The target was the SWIRM domain of laf2, a protein from the fission yeast Schizosaccharomyces pombe. The site was a largely helical surface, edged by loops, where aromatic rings and leucines sat among lysines and other polar residues.

Target sequence: LKAEWKGPPLDLSDDPYRDLLHPAELHLASTLRLPCLIYLDNKKRIFAEWHHRRQQGLTFRKTDAQRASRVDVNKASRLWKAFHEVGFFDD

The binder was an antibody Fv, starting from these heavy and light chains: VH: QVQLQESGPGLVKPSQTLSLTCSFSGFSLSNSYIRVGWIRQPSGKGLEWLAHIDNKDNKKYNPSLKSRLTISKDTSKNQVSLKITSVTAADTAVYFCARLHSHFTYFDSWGQGTLVTVSS VL: DIQMTQSTSSLSASVGDRVTITCRASQSIIYLLNWYQQKPGKAVKLLIYWIDILHSGVPSRFSGSGSGTDYTLTISSLQQEDFATYFCQQAFALPTTFGQGTKLEIK

Modelled complex:
Amino acid sequence: LKAEWKGPPLDLSDDPYRDLLHPAELHLASTLRLPCLIYLDNKKRIFAEWHHRRQQGLTFRKTDAQRASRVDVNKASRLWKAFHEVGFFDD
Amino acid sequence: QVQLQESGPGLVKPSQTLSLTCSFSGFSLSNSYIRVGWIRQPSGKGLEWLAHIDNKDNKKYNPSLKSRLTISKDTSKNQVSLKITSVTAADTAVYFCARLHSHFTYFDSWGQGTLVTVSS
Amino acid sequence: DIQMTQSTSSLSASVGDRVTITCRASQSIIYLLNWYQQKPGKAVKLLIYWIDILHSGVPSRFSGSGSGTDYTLTISSLQQEDFATYFCQQAFALPTTFGQGTKLEIK
Repeated sequence: LKAEWKGPPLDLSDDPYRDLLHPAELHLASTLRLPCLIYLDNKKRIFAEWHHRRQQGLTFRKTDAQRASRVDVNKASRLWKAFHEVGFFDD
Repeated sequence: QVQLQESGPGLVKPSQTLSLTCSFSGFSLSNSYIRVGWIRQPSGKGLEWLAHIDNKDNKKYNPSLKSRLTISKDTSKNQVSLKITSVTAADTAVYFCARLHSHFTYFDSWGQGTLVTVSS
Repeated sequence: DIQMTQSTSSLSASVGDRVTITCRASQSIIYLLNWYQQKPGKAVKLLIYWIDILHSGVPSRFSGSGSGTDYTLTISSLQQEDFATYFCQQAFALPTTFGQGTKLEIK
């Protein structure tokens, strides 16, 4: 999982939900300045929308992830790209 | 096609060490999002998670059994092994290995299980 | 440890019935709740993950719902092949734990 962001990463060392994230996910959340619970909430939102669209025979695009998310569109776009590039939207 | 298969001794005497091997095909431990784990089921009872391991030797154990469990892997043979020391009748169960995808937090492929009986 | 309770151990229903199986967690597990199907002599199958997302290849008659501590698995029109035992699993905390199972018997 890879992403770039302009500001300094968020320190998640004391985040109560950090152990629910894979180390690569923790790095992604830190880079995008997302608390772990916000990351997890938006992860579910994105993958639920992907599942919904796949069942309807529809493609899953960056804008679909942005619409499903509750974070700013640039962060949602980075999440989509990170997941897409590692194949998490593949069957 | 993802497949996992357990092999074990069938019968083990109390106080001995139970050794189990999971052989899998159709995937490898090639990244840290994939783990192989062990789950057991005593007759007529629920499932109990025992341990899992990833490609970098990150190991997690059920705390209630941690002192008796050792999980290990042989990536060249696509095998994961579990040892349980000092077994008692309470360790009689069907033992499953299963693939854990840590991103989705689920076990998406399971072996058919192997029965291990602890008896004198 | 988080206890997962399936209060019904056995349930009988007929082909075509709508069936609901319940699962309760001893604390909130956010959305990290999965459902599995076990048939005798067969490998355990993942049905649903994260409360309500169907795993690939699972028929659409299966659905999940719930929040907080209370969760349900629903089969909208029971088929002969759905005779099995169903387990919930929480993935919120280690050790990951499973319900005791609900055996669905077809009359």

Antibody residues carry the prefix H: or L: and are numbered sequentially along each chain, while unprefixed residues, such as H22 or L20, belong to the target. Each variant was built on and compared with the baseline, the best design up to that point. Every structure and outcome here came from computational prediction, and none was measured in the lab.

## Variant 1: L:Y31A and L:A91W

In CDR-L1, L:Y31 lay against L40 and K44 and hydrogen-bonded to the L40 backbone, while L:A91 in CDR-L3 only grazed L20. Shrinking the first and enlarging the second was predicted to destabilize the complex severely. No reliable binding pose emerged. Either the missing ring or the added bulk could have been responsible.

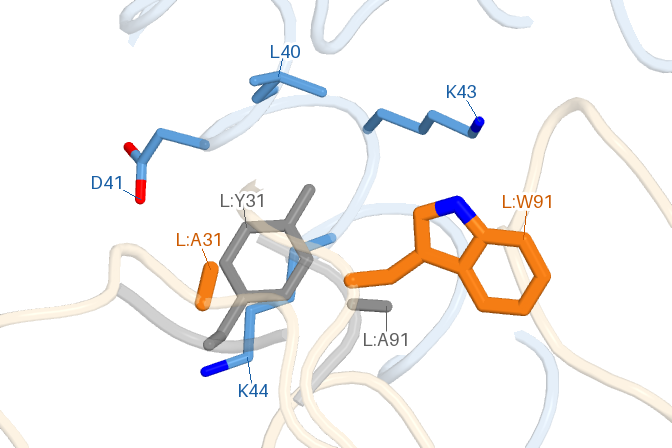
L:Y31A and L:A91W near L40 and K44, with old side chains in gray, new ones in orange and target residues in blue. These views use one predicted model apiece and draw its polar contacts as dashes; the text follows the consensus of the predictions, so the two can differ.

## Variant 2: L:Y31V and L:L54Y

Valine replaced the tyrosine on L40 and K44, and tyrosine replaced a CDR-L2 leucine that brushed H51 and Q55. This variant was predicted to bind far more weakly. Its placement was too uncertain to read contacts from, so neither mutation could be singled out.

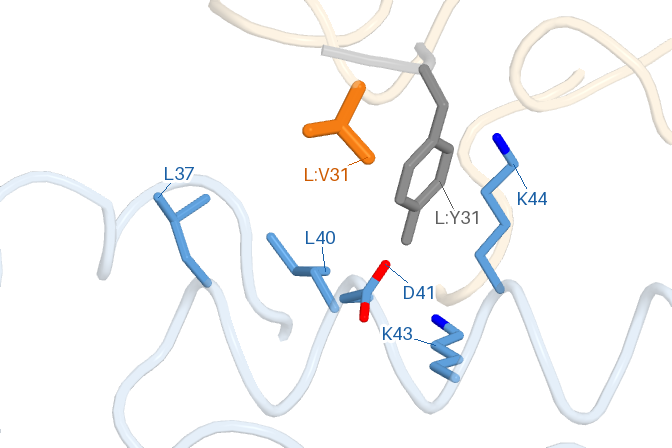
L:Y31V beside L37, L40 and K44.

## Variant 3: H:H103I and L:Y31Q

H:H103 in CDR-H3 nestled among K43, F47, F83 and F88, hydrogen-bonding to E25 and K43. It became isoleucine, while L:Y31, over L40 and K44, became glutamine. Predicted binding was much weaker.

The isoleucine kept a backbone hydrogen bond to K43 and touched H22, E25 and F88, but the glutamine hardly reached K44. Other light-chain contacts with F47, H51 and Y17 disappeared, suggesting that this side of the interface had loosened.

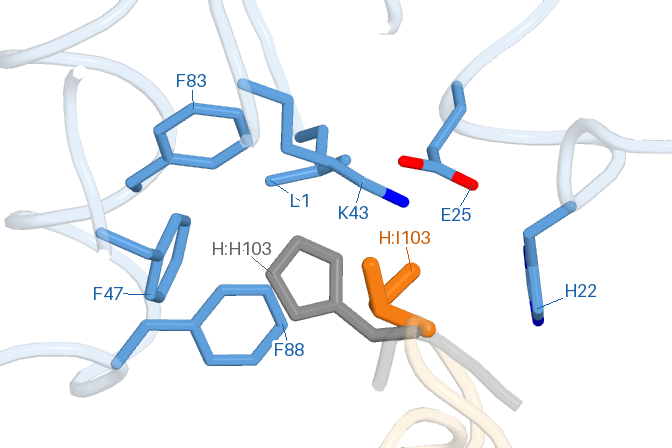
H:H103I among E25, K43, F47, F83 and F88.

## Variant 4: L:L54Y and L:F92Y

Tyrosines replaced L:L54, at the fringe of H51 and Q55, and L:F92, a CDR-L3 residue resting on Y17 and L20. The pair was predicted to destabilize the complex greatly. With no trustworthy pose, there were no contacts to explain why.

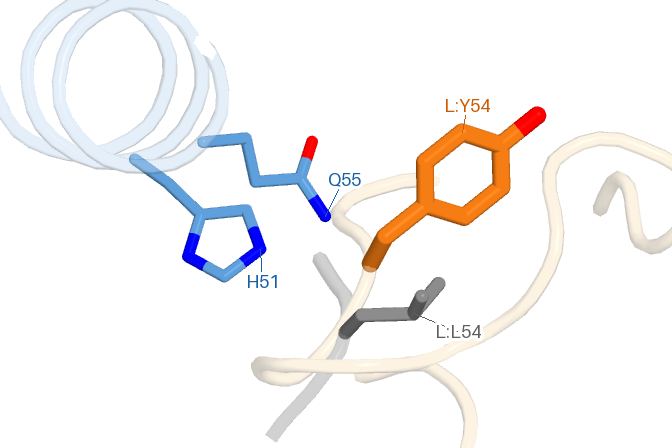
L:L54Y next to H51 and Q55.

## Variant 5: L:W50E

The CDR-L2 tryptophan spread across K43, K44 and F47. With glutamate in its place, the antibody was predicted to bind far more weakly and could not be positioned with confidence. An acid might seem a natural partner for lysines, but their long hydrocarbon stems also offer a surface for packing. Losing the broad ring that covered them and F47 probably outweighed any attraction between charges.

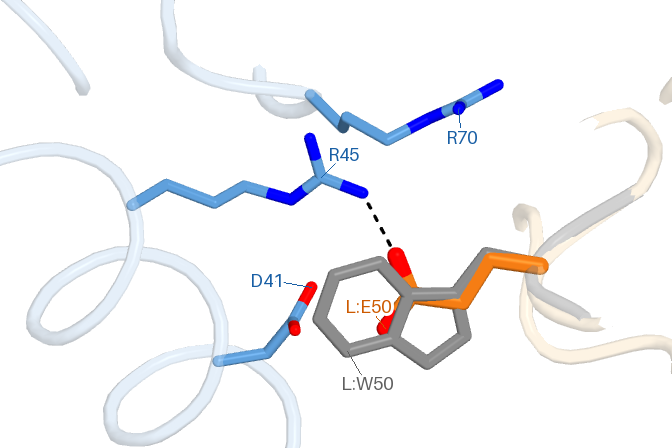
L:W50E, with the old binder laid onto the new pose, near D41, R45 and R70.

## Variant 6: H:Y33Q and L:Y31K

H:Y33 in CDR-H1 touched the target's L1, H22 and F88, and L:Y31 covered L40 and K44. Exchanging both rings for flexible polar side chains sharply destabilized the predicted complex, leaving no dependable pose. Lost packing was a plausible cause, as was a new positive charge near K44.

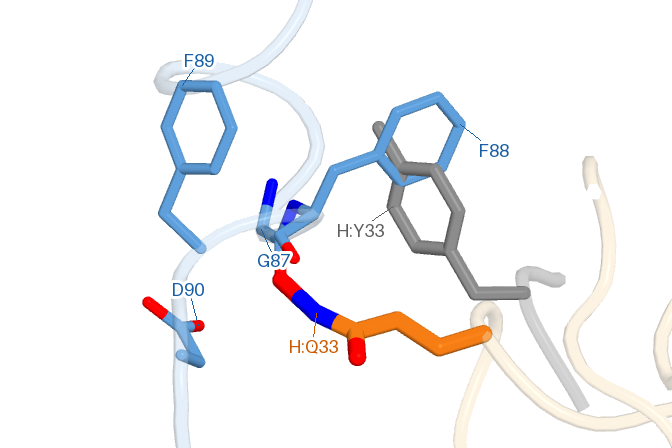
H:Y33Q, with the old binder laid onto the new pose, near G87, F88, F89 and D90.

## Variant 7: H:H103F and L:Y31F

Phenylalanine replaced both the histidine bonded to E25 and K43 and the tyrosine bonded to the L40 backbone. The result was predicted to bind far more tightly and became the baseline.

H:F103 packed against E25, K43, F47, F83 and F88 and retained the backbone hydrogen bond to K43, while L:F31 still covered L40 and K44. Both had given up side-chain hydrogen bonds, so nonpolar packing seemed to matter more here, although each mutation's share was unknown.

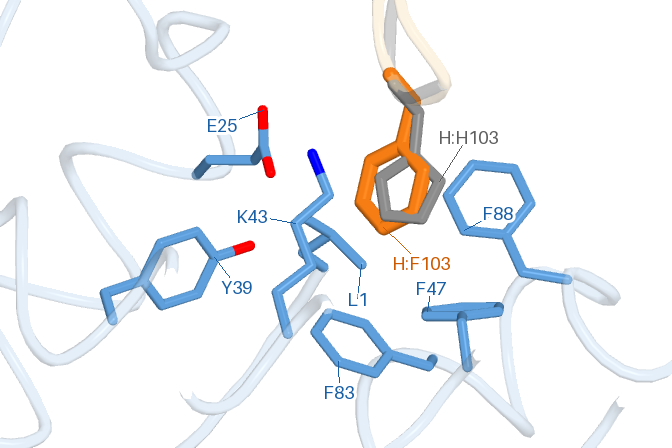
H:H103F surrounded by E25, K43, F47, F83 and F88.

## Variant 8: L:D52W and L:L54H

In this baseline's CDR-L2, L:D52 formed a salt bridge with K44, and L:L54 made a backbone hydrogen bond to H51. Changing both was predicted to weaken binding. The histidine kept that bond and leaned on H51, while the tryptophan met A48 instead of K44. The broken salt bridge was a likely cost, though L:W50 also slipped off F47.

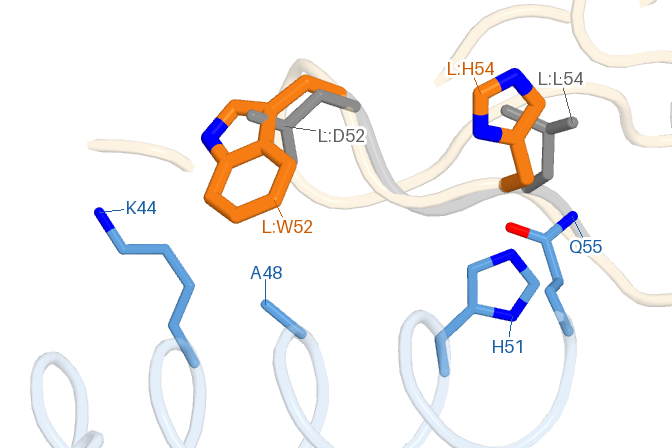
L:D52W and L:L54H alongside K44, A48, H51 and Q55.

## Variant 9: L:Y49V and L:L54S

The framework residue L:Y49 had no consistent contact with the target, and L:L54 held H51 through a backbone hydrogen bond. Making both smaller was predicted to destabilize the complex.

Serine preserved the bond and valine just skimmed F47, but H:F103 lost its packing against K43 and F47, and H:Y33 left F88. One or both of the original residues may have helped hold the neighboring loops in place.

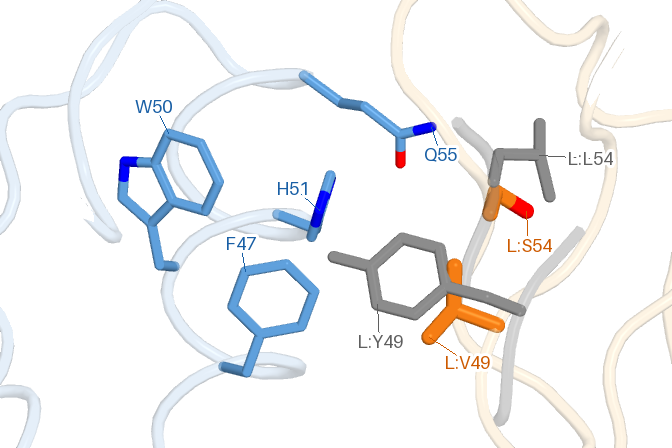
L:Y49V and L:L54S near the target's F47, W50, H51 and Q55.

## Variant 10: H:F103I

Isoleucine replaced the ring lodged among E25, K43, F47, F83 and F88. Predicted binding was essentially unchanged, and the baseline kept phenylalanine.

The isoleucine touched H22, E25 and F88 and held the backbone bond to K43, while L:I53 picked up K44 and F47. A ring was apparently optional here, which pointed toward L:Y31Q as the main liability in variant 3.

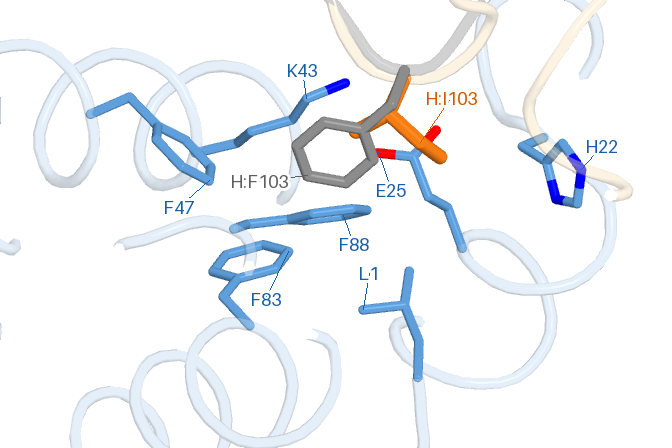
H:F103I among H22, E25, K43, F47 and F88.

## Variant 11: H:F103Y

Tyrosine added a hydroxyl to the same ring beside F47, F83 and F88. This variant was predicted to bind more weakly. The new side chain contacted the target's L1, H22, E25 and F88 but no longer F47 or F83, and H:H101 lost F88. Since isoleucine had also let go of F47 and F83 without penalty, the trouble may have lain in accommodating a longer side chain with a polar tip.

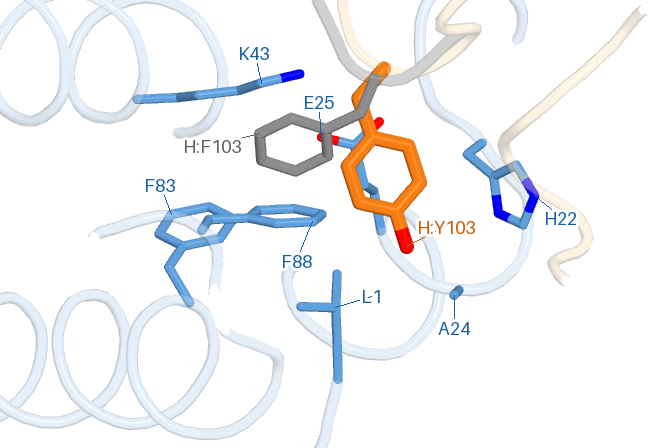
H:F103Y with the target's L1, H22, E25, K43 and F88.

## Variant 12: H:F104V

The next residue in CDR-H3, H:F104, rested on F47. Trimming it to valine was predicted to destabilize the complex substantially. Valine still reached F47, but H:H101 parted from F88, L:F92 left Y17 and H:S32 lost a hydrogen bond to H22. The larger ring probably helped seat the antibody as a whole.

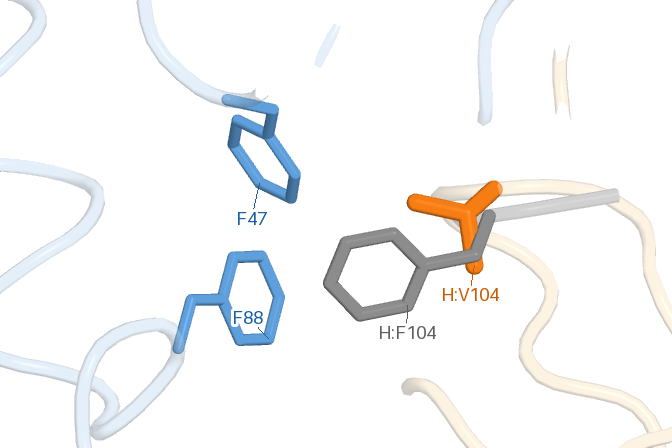
H:F104V beside F47 and F88.

## Variant 13: H:T105R

H:T105, also in CDR-H3, made no lasting contact with the target. Arginine there was predicted to stabilize the complex and was carried forward. It lay along L20 and hydrogen-bonded to that residue's backbone, so its length likely bridged a gap that threonine could not span.

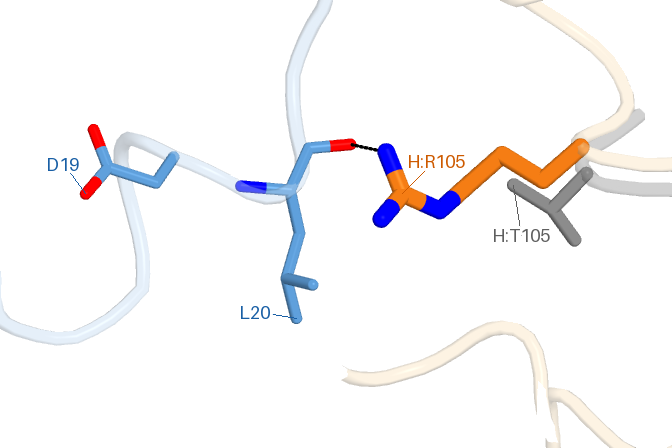
H:T105R next to D19 and L20.

## Variant 14: H:S32E and L:I30L

H:S32 in CDR-H1 hydrogen-bonded to H22 through both backbone and side chain, while L:I30 in CDR-L1 only brushed L20 and L40. With both mutated, the antibody was predicted to bind slightly more tightly, making this the new baseline.

Glutamate kept the backbone bond and rested against H22. Leucine settled onto Y17 and L37, perhaps because its different branching suited that hydrophobic patch.

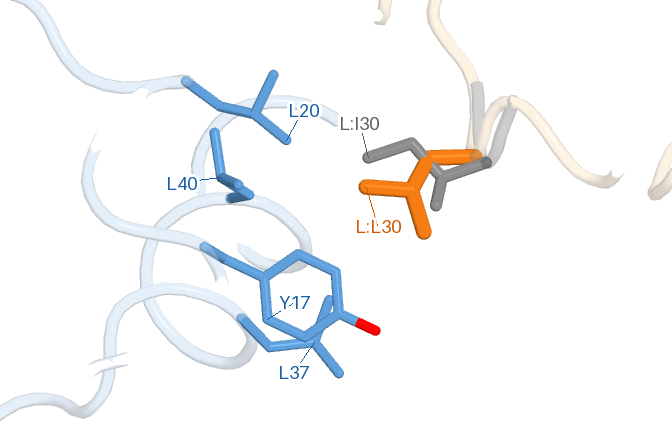
L:I30L among Y17, L20, L37 and L40.

## Variant 15: H:E32S

The glutamate lying against H22 reverted to serine. Predicted binding stayed about the same, so the baseline retained glutamate. Serine restored its side-chain hydrogen bond to H22, while L:L54 lost its backbone bond to H51. With either residue serving here, the small gain in variant 14 probably came from L:I30L.

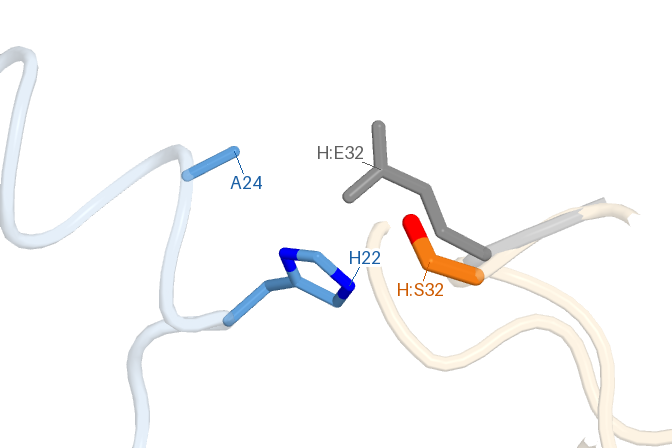
H:E32S beside H22 and A24.

## Variant 16: H:R105V and L:S56N

Valine replaced the arginine on L20, and asparagine replaced a CDR-L2 serine that scarcely reached R54 and D91. The complex was predicted to be about as stable as before, and neither mutation was kept. Valine made no regular target contact, whereas asparagine hydrogen-bonded to R54. A gain at one position may have offset a loss at the other, but neither mutation was tested alone.

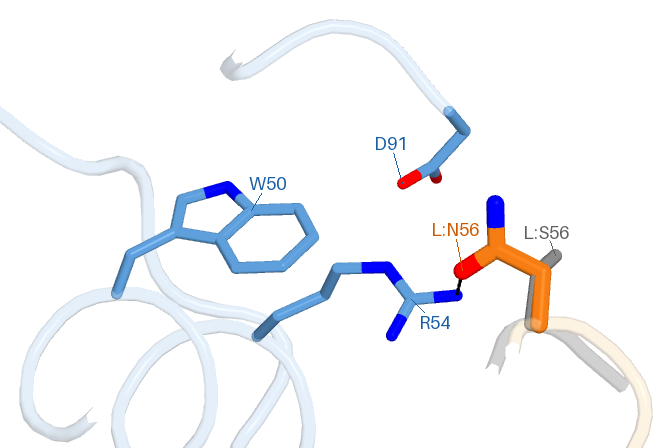
L:S56N near the target's W50, R54 and D91.

## Variant 17: H:R105F and L:D52W

Aromatic residues replaced the arginine bonded to the L20 backbone and the aspartate paired with K44. Together they were predicted to weaken binding, and the baseline stood. Phenylalanine still touched L20 but could not supply the hydrogen bond, and tryptophan again traded the salt bridge for contact with A48. Either missing polar interaction could have contributed.

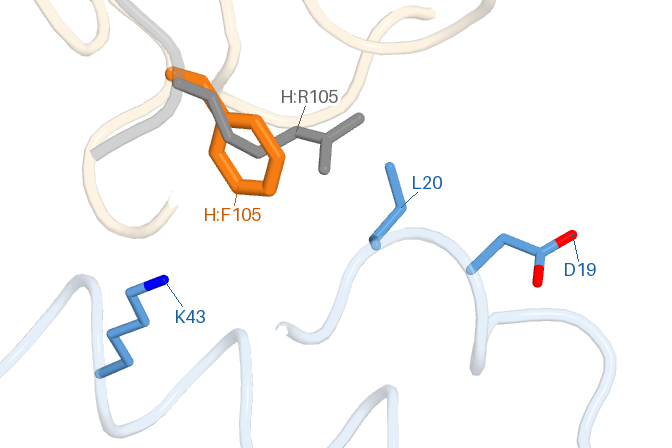
H:R105F alongside D19, L20 and K43.

## The overall best design

Variant 14 finished as the best design, carrying H:S32E, H:H103F, H:T105R, L:I30L and L:Y31F. It was predicted to bind far more tightly than the starting antibody, with a confidently modelled interface.

Final sequences: VH: QVQLQESGPGLVKPSQTLSLTCSFSGFSLSNEYIRVGWIRQPSGKGLEWLAHIDNKDNKKYNPSLKSRLTISKDTSKNQVSLKITSVTAADTAVYFCARLHSFFRYFDSWGQGTLVTVSS VL: DIQMTQSTSSLSASVGDRVTITCRASQSILFLLNWYQQKPGKAVKLLIYWIDILHSGVPSRFSGSGSGTDYTLTISSLQQEDFATYFCQQAFALPTTFGQGTKLEIK

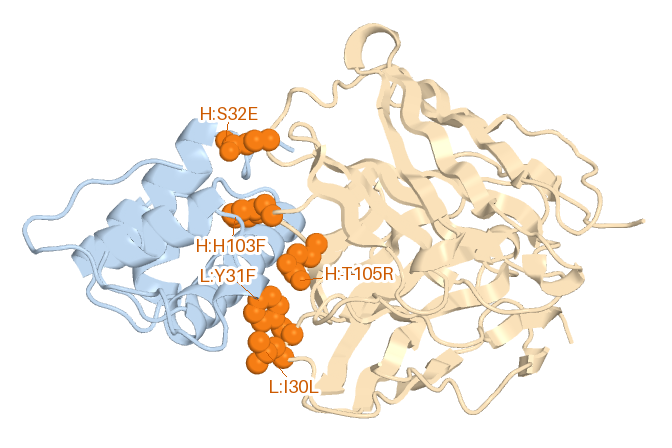
The whole final complex, with the target in pale blue, the binder in pale orange and side chains that differ from the start as orange spheres.

## What this target wanted from a binder

The predictions favored a hydrophobic center over K43, F47, F83 and F88. At H:103, phenylalanine and isoleucine both served, and tyrosine did less well. The large rings of H:F104 and L:W50 had the clearest support, since valine at the first or glutamate at the second was enough to weaken predicted binding greatly. Beside this center, the models favored phenylalanine at L:31 over L40 and K44, and probably leucine at L:30 against Y17 and L37.

Around the edges, the favored design used a long hydrogen-bond donor, H:R105, to reach the L20 backbone, and an acid, L:D52, to pair with K44. H:32 accepted either serine or glutamate beside H22.

The predictions argued against shrinking the central rings at H:104 and L:50. They also cautioned against removing the rings at L:31, L:49 or H:33, placing tyrosine at L:54 or L:92, and exchanging the K44 salt bridge for bulk, though those changes were only ever tested alongside another mutation.